# Nanobody design against a Kordiimonas DUF1203 domain-containing protein

Target sequence: MTFVVTGLDAGQFEHLYGLSDDELMAKGARAYVSDAHPGFPCRVQLKDMQPGSRVILLNYAHLDVPTPYNSKHAIFVTDGAVTQTPEPGQVPEILKIRQLVSLRAFDAAHMMVDARVVAGNETADIVRSLFADQQVSYIHAHTAGRGCYLARIDRA

Starting nanobody, numbered sequentially along the chain: QVQLVESGGGLVQPGGSLRLSCAASGFTFSIHSMSWVRQAPGEGFEWVSSIGFEGDTYDGDSAKGRFTTSRDDAKNTLYLQMSNLQPEDTGVYYCATGGSYGDVKKYKSWGQGTQVTVSS

The two are predicted to dock like this:
């Protein structure tokens, strides 16, 4: 079996691009200039931005469902980010580069049925293992530290 | 003016533990990445670990499984909890900010260091 990792679509965030710090603050967002790599993962481009990149921190409802797992969290999106479409079986940098990544498996009713914290370079193997259980409908990847959403993973 | 001051070093027996601290001032600590670097006697700098804005940690080979990096943004303090110390861990430990993790020559601000000595 194979899988696909999906980043967020840029269209959701284009209304924030190019806004001043004050305009972003009025929308509940914040701009930062990245100071290190890794450390500023863009959820649209599926990679950590190089130092000196303008990134927007915003609250995103990554699991907007009527279950106890309804969730939102702060995420980074690069100012001007362009949507990426990884090939099936490809694990993008945003996951591979993590020392640890949290993989959360959900069933079709949006209930969490399994979870693993693994090295980012183990993502492909663990995703395949999780999808061997037919209950698993999709997987979300999160940072291990603050628990911020990174990406969605589906069977392909 | 960025200032980084390490403390908590000392003499410890093999297998022992130490907790290093780095007090930071002169910048907004909570939005900056922080790193630990060490230098053994007669050797170059070795990246130990880093911790980023989102709280993720990244460990060099020497730290994996033994050292834990954390930060307390309310106290502007970076920590390195070291366990199962061995003589090879002897050296001066520095905290630093800026640059890419693992690339010590790109770090922009450094502390003065704290000595860790692991010896019977």
């Amino acid at each position: 079996m194979t899988f696909v990792v999906t980043g967020l679509d840029a269209g959701q965030f284009e209304h924030l691009y190019g806004l001043s710090d004050d305009e972003l603050m009025a929308k509940g967002a914040r701009a930062y200039v990245s100071d290190a790599h890794p450390g500023f993962p863009c959820r649209v481009q599926l990679k950590d931005m190089q130092p000196g990149s303008r990134v927007i921190l915003l609250n995103y409802a990554h699991l907007d469902v009527p279950t106890p797992y309804n969730s939102k969290h702060a995420i980074f999106v690069t100012d001007g980010a362009v949507t990426q479409t990884p090939e099936p079986g490809q694990v993008p940098e945003i996951l591979k580069i993590r020392q640890l990544v949290s993989l959360r498996a959900f069933d079709a009713a949006h209930m969490m049925v399994d979870a693993r914290v693994v090295a980012g370079n183990e993502t492909a193997d663990i995703v395949r293992s999780l999808f061997a259980d037919q209950q698993v409908s999709y997987i979300h990847a999160h940072t291990a530290g603050r628990g911020c959403y990174l990406a969605r993973i589906d069977r392909a | 003016q960025v200032q980084l001051v390490e403390s908590g070093g000392g003499l410890v027996q093999p297998g022992g533990s130490l907790r290093l601290s780095c007090a930071a001032s002169g910048f907004t600590f909570s939005i900056h990445s922080m790193s630990w670097v060490r230098q053994a006697p007669g050797e170059g700098f070795e990246w130990v670990s880093s911790i980023g804005f989102e709280g993720d940690t990244y460990d060099g080979d020497s730290a994996k499984g033994r050292f834990t990096t954390s930060r307390d943004d309310a106290k502007n303090t970076l920590y390195l909890q070291m366990s199962n110390l061995q003589p090879e861990d002897t050296g001066v430990y520095y905290c630093a900010t800026g640059g890419s993790y693992g690339d010590v020559k790109k770090y922009k601000s450094w502390g003065q260091g704290t000595q860790v000595t692991v010896s019977s």

All structures are computed, and whether a mutation helps or harms binding is predicted rather than measured.

## I31L and T57V

The predicted binding outlook for I31L with T57V is negative. In the starting binder, I31 in CDR1 rests against target Y32, and the backbone of T57 in CDR2 hydrogen-bonds to target Q99. The variant cannot be placed reliably on the target, so its contacts offer no explanation. The starting design remains the incumbent.

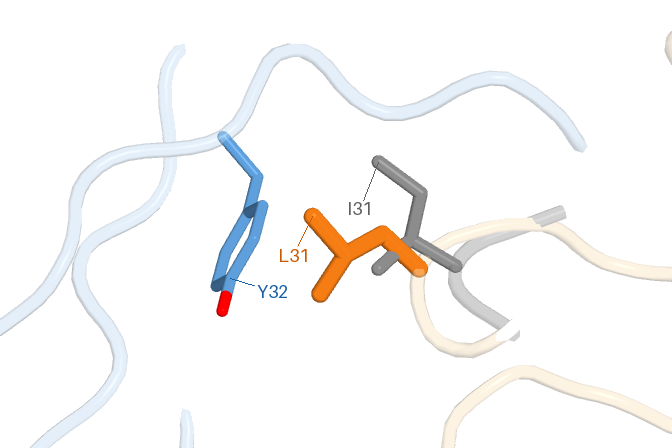
I31L near target Y32, with the old side chain in gray, the new one in orange and target residues in blue. Each close-up shows one of several predicted models, with close polar atoms joined by dashes; the discussion ignores those that don't recur across predictions.

## G55N, D56S and Y101N

With G55N, D56S and Y101N, predicted affinity falls far below the incumbent's. In the starting CDR2, G55 grazes the target and D56 forms a salt bridge with target R98. Y101 in CDR3 lies along target A36, H37 and P38. The variant has no dependable pose, but losing both a charge pair and a broad aromatic surface is plausibly costly.

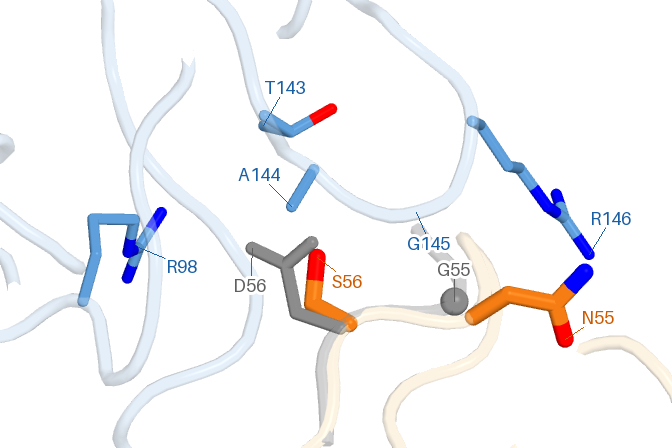
D56S and G55N, overlaid on the earlier design's pose, with target R98 and T143 through R146.

## H32K and Y58F

Modelled with the target, the H32K and Y58F variant appears to bind more strongly. In CDR1, K32 only brushes target D35, where histidine packs. In CDR2, F58 keeps the ring against target P38 and R98 but lacks tyrosine's hydrogen bond to R98. Binder D56 and T57 also lose a hydrogen bond each, so the contacts do not explain the gain. Both mutations carry forward.

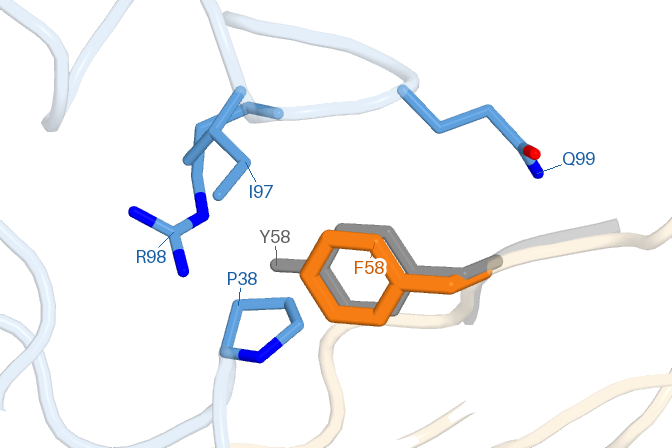
Y58F beside target P38, I97, R98 and Q99.

## I31V and Y101P

For I31V with Y101P, the computed outlook is positive. Binder V31 meets target Y32 as isoleucine does. P101 keeps only the packing on target P38, giving up tyrosine's other contacts, while binder S100 gains a hydrogen bond to the backbone of target H37. Proline may stiffen CDR3 in a useful shape, though neither mutation is tested alone. This variant becomes the incumbent.

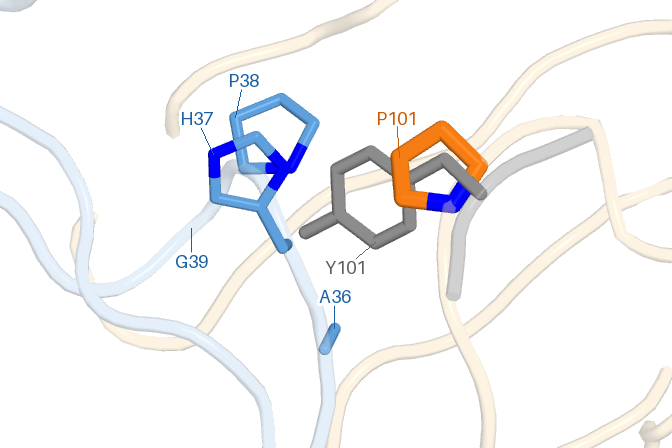
Y101P alongside target A36, H37, P38 and G39.

## S33A and G55A

S33A with G55A brings a steep decline in predicted affinity. In CDR1, A33 retains the backbone hydrogen bond to target D35 but loses the one made by serine's hydroxyl. In CDR2, A55 packs against target G145 and R146, an area glycine hardly reaches. The lost bond may outweigh the added packing in this background, and the pair is dropped.

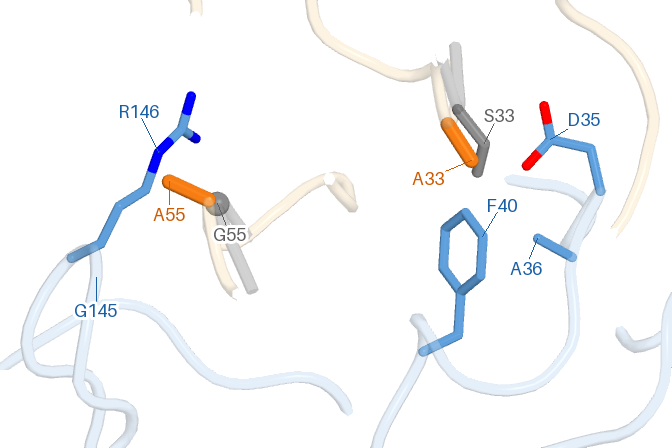
S33A and G55A with target D35, A36, F40, G145 and R146.

## F58R and S100G

The F58R and S100G variant looks like a much weaker binder in the model, and no reliable pose emerges. In the incumbent, F58 sits on target P38, and S100 packs and hydrogen-bonds at target H37. Arginine brings a positive charge near target R98, while glycine removes a hydroxyl and may loosen CDR3. Either could contribute.

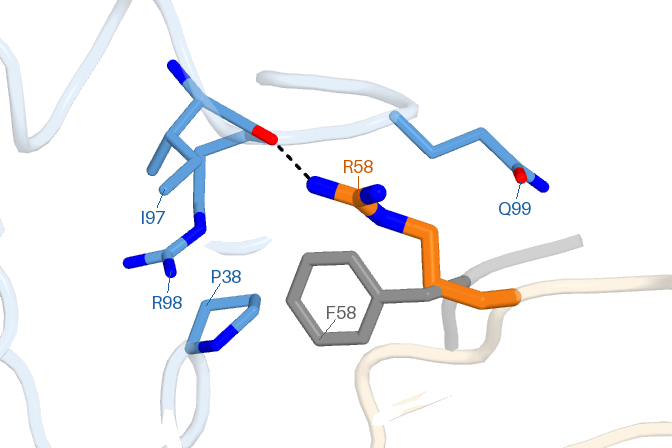
F58R near target P38, I97, R98 and Q99.

## G55M and G99R

The predicted outlook for G55M with G99R is strongly negative. Binder M55 packs on target R146, and R99 in CDR3 reaches target P51. However, the backbone hydrogen bond between binder G99 and target D35 disappears, as does the packing of binder S100 on target H37. A long side chain at position 99 may prevent the loop's close approach.

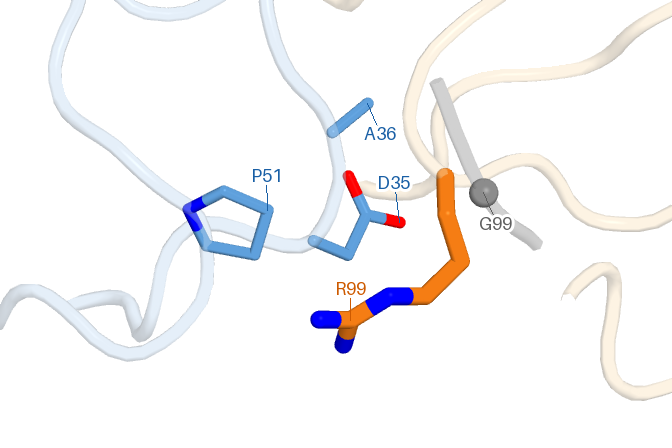
G99R with target D35, A36 and P51.

## T57N, D59N and S100G

Expected affinity drops sharply with T57N, D59N and S100G. Binder N57, like threonine, scarcely meets target Q99. Its CDR2 neighbor N59 keeps a hydrogen bond to Q99 but loses aspartate's backbone bond and packing there. Binder G100 no longer bonds to target H37. The grip seems to loosen in both loops, and the incumbent stands.

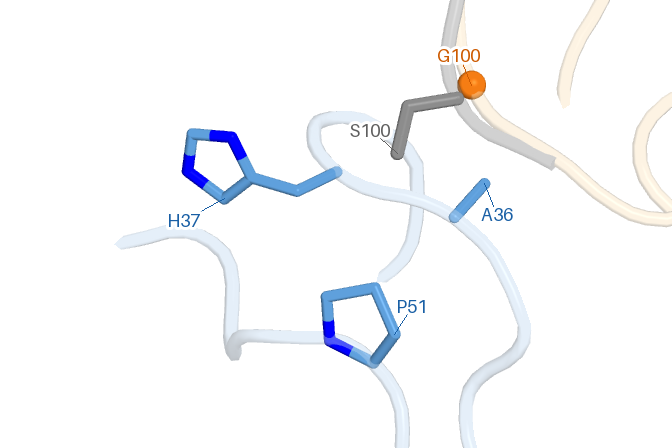
S100G near target A36, H37 and P51.

## S33A, G55A and G102D

In the modelled complex, S33A, G55A and G102D together give an apparently stronger binder. A33 again keeps only its backbone bond to target D35, and A55 packs on target R146. Binder F53 and T57 gain backbone hydrogen bonds with target G39 and Q99, respectively, while binder D59 and S100 each lose a bond.

The two alanines alone fare much worse on the same incumbent, so G102D makes the difference. Yet neither glycine nor aspartate at this CDR3 position touches the target consistently, suggesting an indirect effect, perhaps on loop shape. All three mutations carry forward.

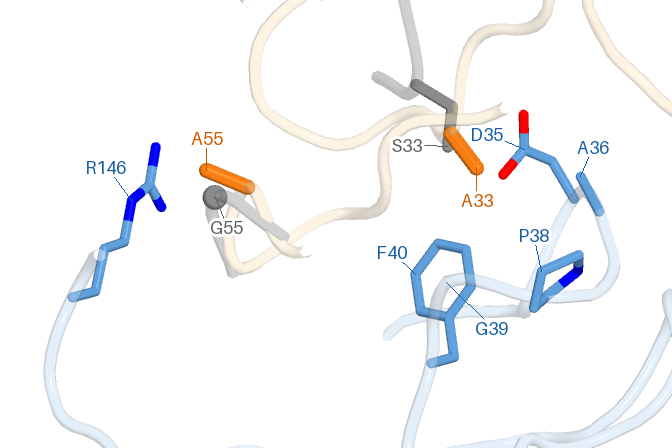
S33A and G55A with target D35, A36, P38, G39, F40 and R146.

## E54D and G98K

E54D with G98K has a very poor predicted outlook. In CDR2, E54 packs among target P41, F76 and C148 and forms a salt bridge with R43. Aspartate has the same charge but seems too short, merely grazing target R146. In CDR3, K98 packs on target D35, and binder K32 gains a salt bridge there, but binder A33 loses its backbone bond to that residue.

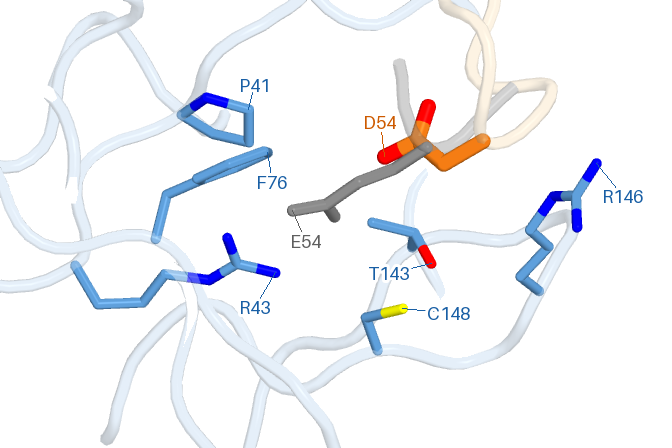
E54D among target P41, R43, F76, T143, R146 and C148.

## A33F and G98K

Predicted affinity for A33F with G98K is far below the incumbent's. Binder F33 covers target A36, P38 and G39 but gives up the backbone bond to D35, which binder K98 hardly touches. Binder F53 loses its contacts with target G39 and F40, suggesting that the new ring displaces CDR2. G98K is shared with the previous variant and may also contribute.

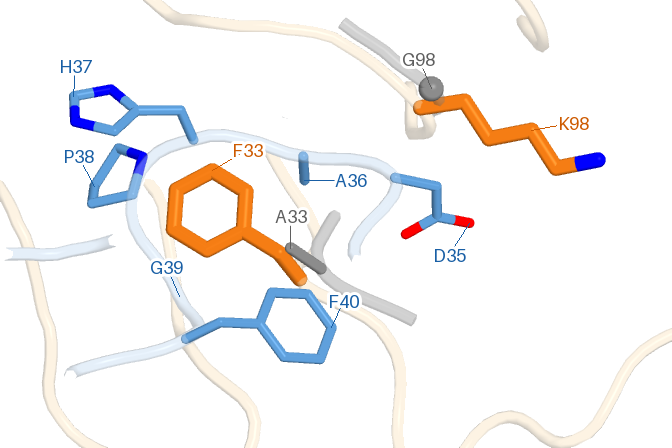
A33F and G98K alongside target D35 through F40.

## F58W and S100W

The model makes the F58W and S100W variant a far weaker binder. W58 keeps most of phenylalanine's packing and hydrogen-bonds to the backbone of target I97. W100 reaches target D35 and P51, whereas serine only skims H37. Elsewhere, binder F53 loses its bond to target G39, and binder D56 its packing on target R98. The larger rings may disturb the surrounding fit.

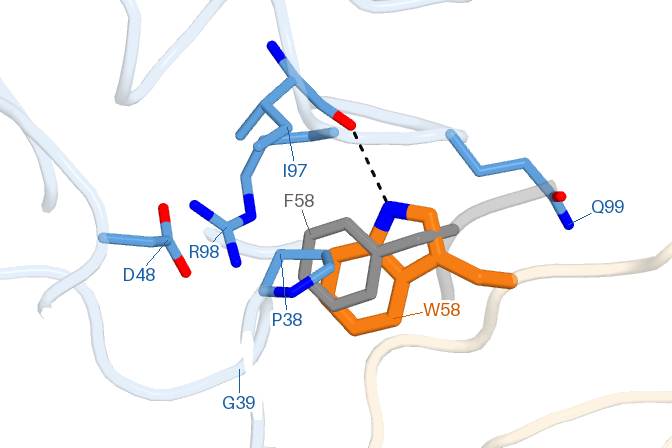
F58W with target P38, G39, D48, I97, R98 and Q99.

## F53N and T57N

The computed outlook for F53N with T57N is strongly unfavorable. Binder F53 fills a hydrophobic patch formed by target Y32, F40, L57 and F76. Asparagine preserves the backbone bonds but loses Y32 and L57, probably suiting the patch poorly because it is small and polar. Binder N57 keeps the backbone bond to target Q99 but loses threonine's side-chain bond.

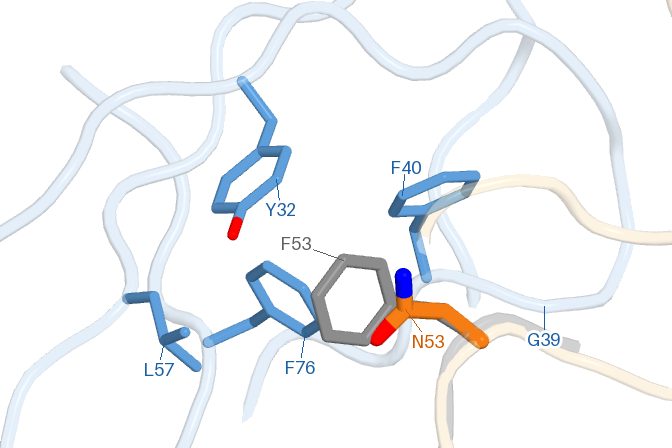
F53N among target Y32, G39, F40, L57 and F76.

## D56P and P101Q

D56P with P101Q causes a large fall in predicted affinity and leaves the pose uncertain. In the incumbent, D56 pairs with target R98 and packs on T143, while binder P101 rests on target P38. The mutations remove an acid and change the backbone constraints of both loops, any of which could matter.

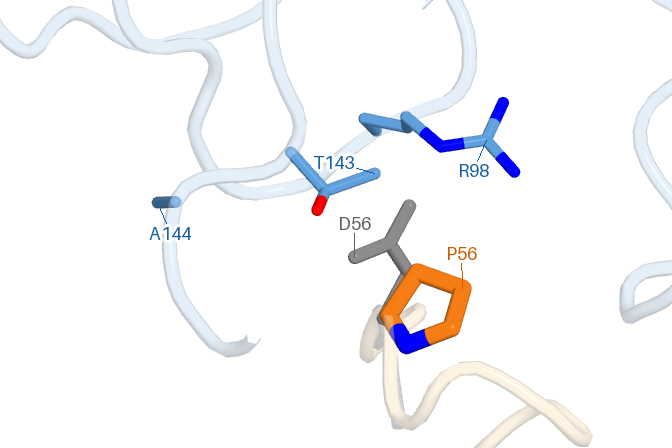
D56P near target R98, T143 and A144.

## A55E and F58Y

Modelled in complex, the A55E and F58Y variant seems to bind more weakly. Binder E55 adds a salt bridge with target R146, and Y58 adds hydrogen bonds to target D48 and R98. These contacts do not account for the decline, though stripping water from polar groups can cost more than new bonds repay.

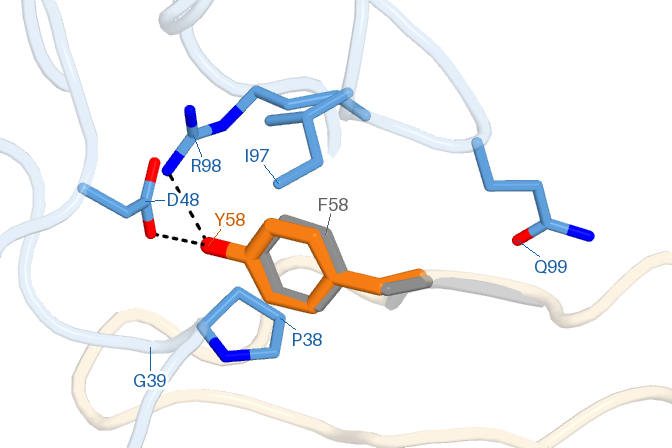
F58Y with target P38, G39, D48, I97, R98 and Q99.

## T97A and S100N

For the CDR3 mutations T97A and S100N, the predicted outlook is negative. Binder A97 loses threonine's hydrogen bond to target D35, while N100 gains one to target Q50. The new bond may be a poor substitute, and the incumbent stays.

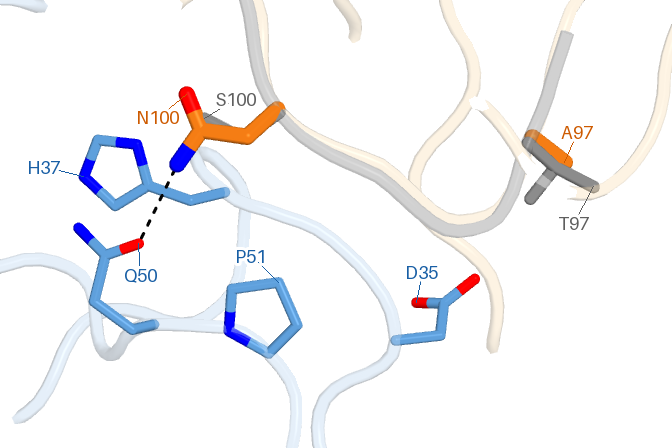
S100N and T97A with target D35, H37, Q50 and P51.

## The resulting design

The best design carries I31V, H32K, S33A, G55A, Y58F, Y101P and G102D. It is predicted to bind far better than the start, with moderate confidence in the modelled interface.

Final sequence: QVQLVESGGGLVQPGGSLRLSCAASGFTFSVKAMSWVRQAPGEGFEWVSSIGFEADTFDGDSAKGRFTTSRDDAKNTLYLQMSNLQPEDTGVYYCATGGSPDDVKKYKSWGQGTQVTVSS

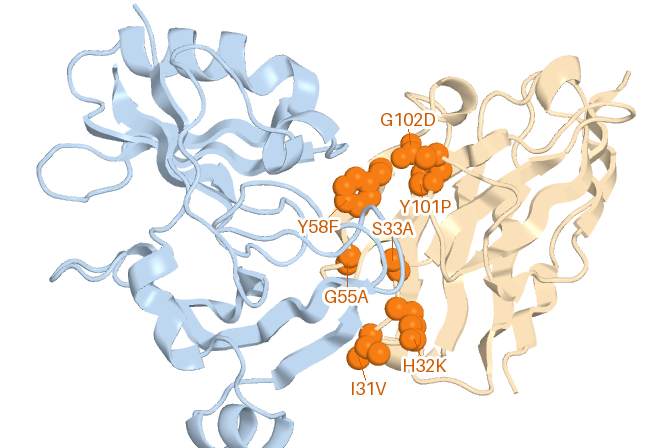
The final complex, with the target in pale blue, the binder in pale orange and side chains that differ from the start as orange spheres.

## What this target wants from a binder

The predictions favor an interface led by CDR2. Binder F53 supplies an aromatic ring for the target's hydrophobic patch, and F58 supplies another against target P38, G39, I97 and R98. Acids meet the target's arginines: the long E54 reaches R43, D56 pairs with R98, and framework D73 pairs with R146. Binder T57 and D59 hydrogen-bond to target Q99.

Around target D35 through P38, the models favor compact binder residues. A33 and G99 make backbone bonds, T97 offers a hydroxyl, and P101 packs on P38. Alanines at binder positions 33 and 55 are favored only together with D102.

Every variant changes several residues, so the cautions are tentative. The predictions argue against bulk at binder positions 33 and 98 through 100, a shorter acid at 54, loss of the acid at 56, and small polar or charged replacements for the rings at 53 and 58. They favor preserving the close fit of these loops over simply adding contacts.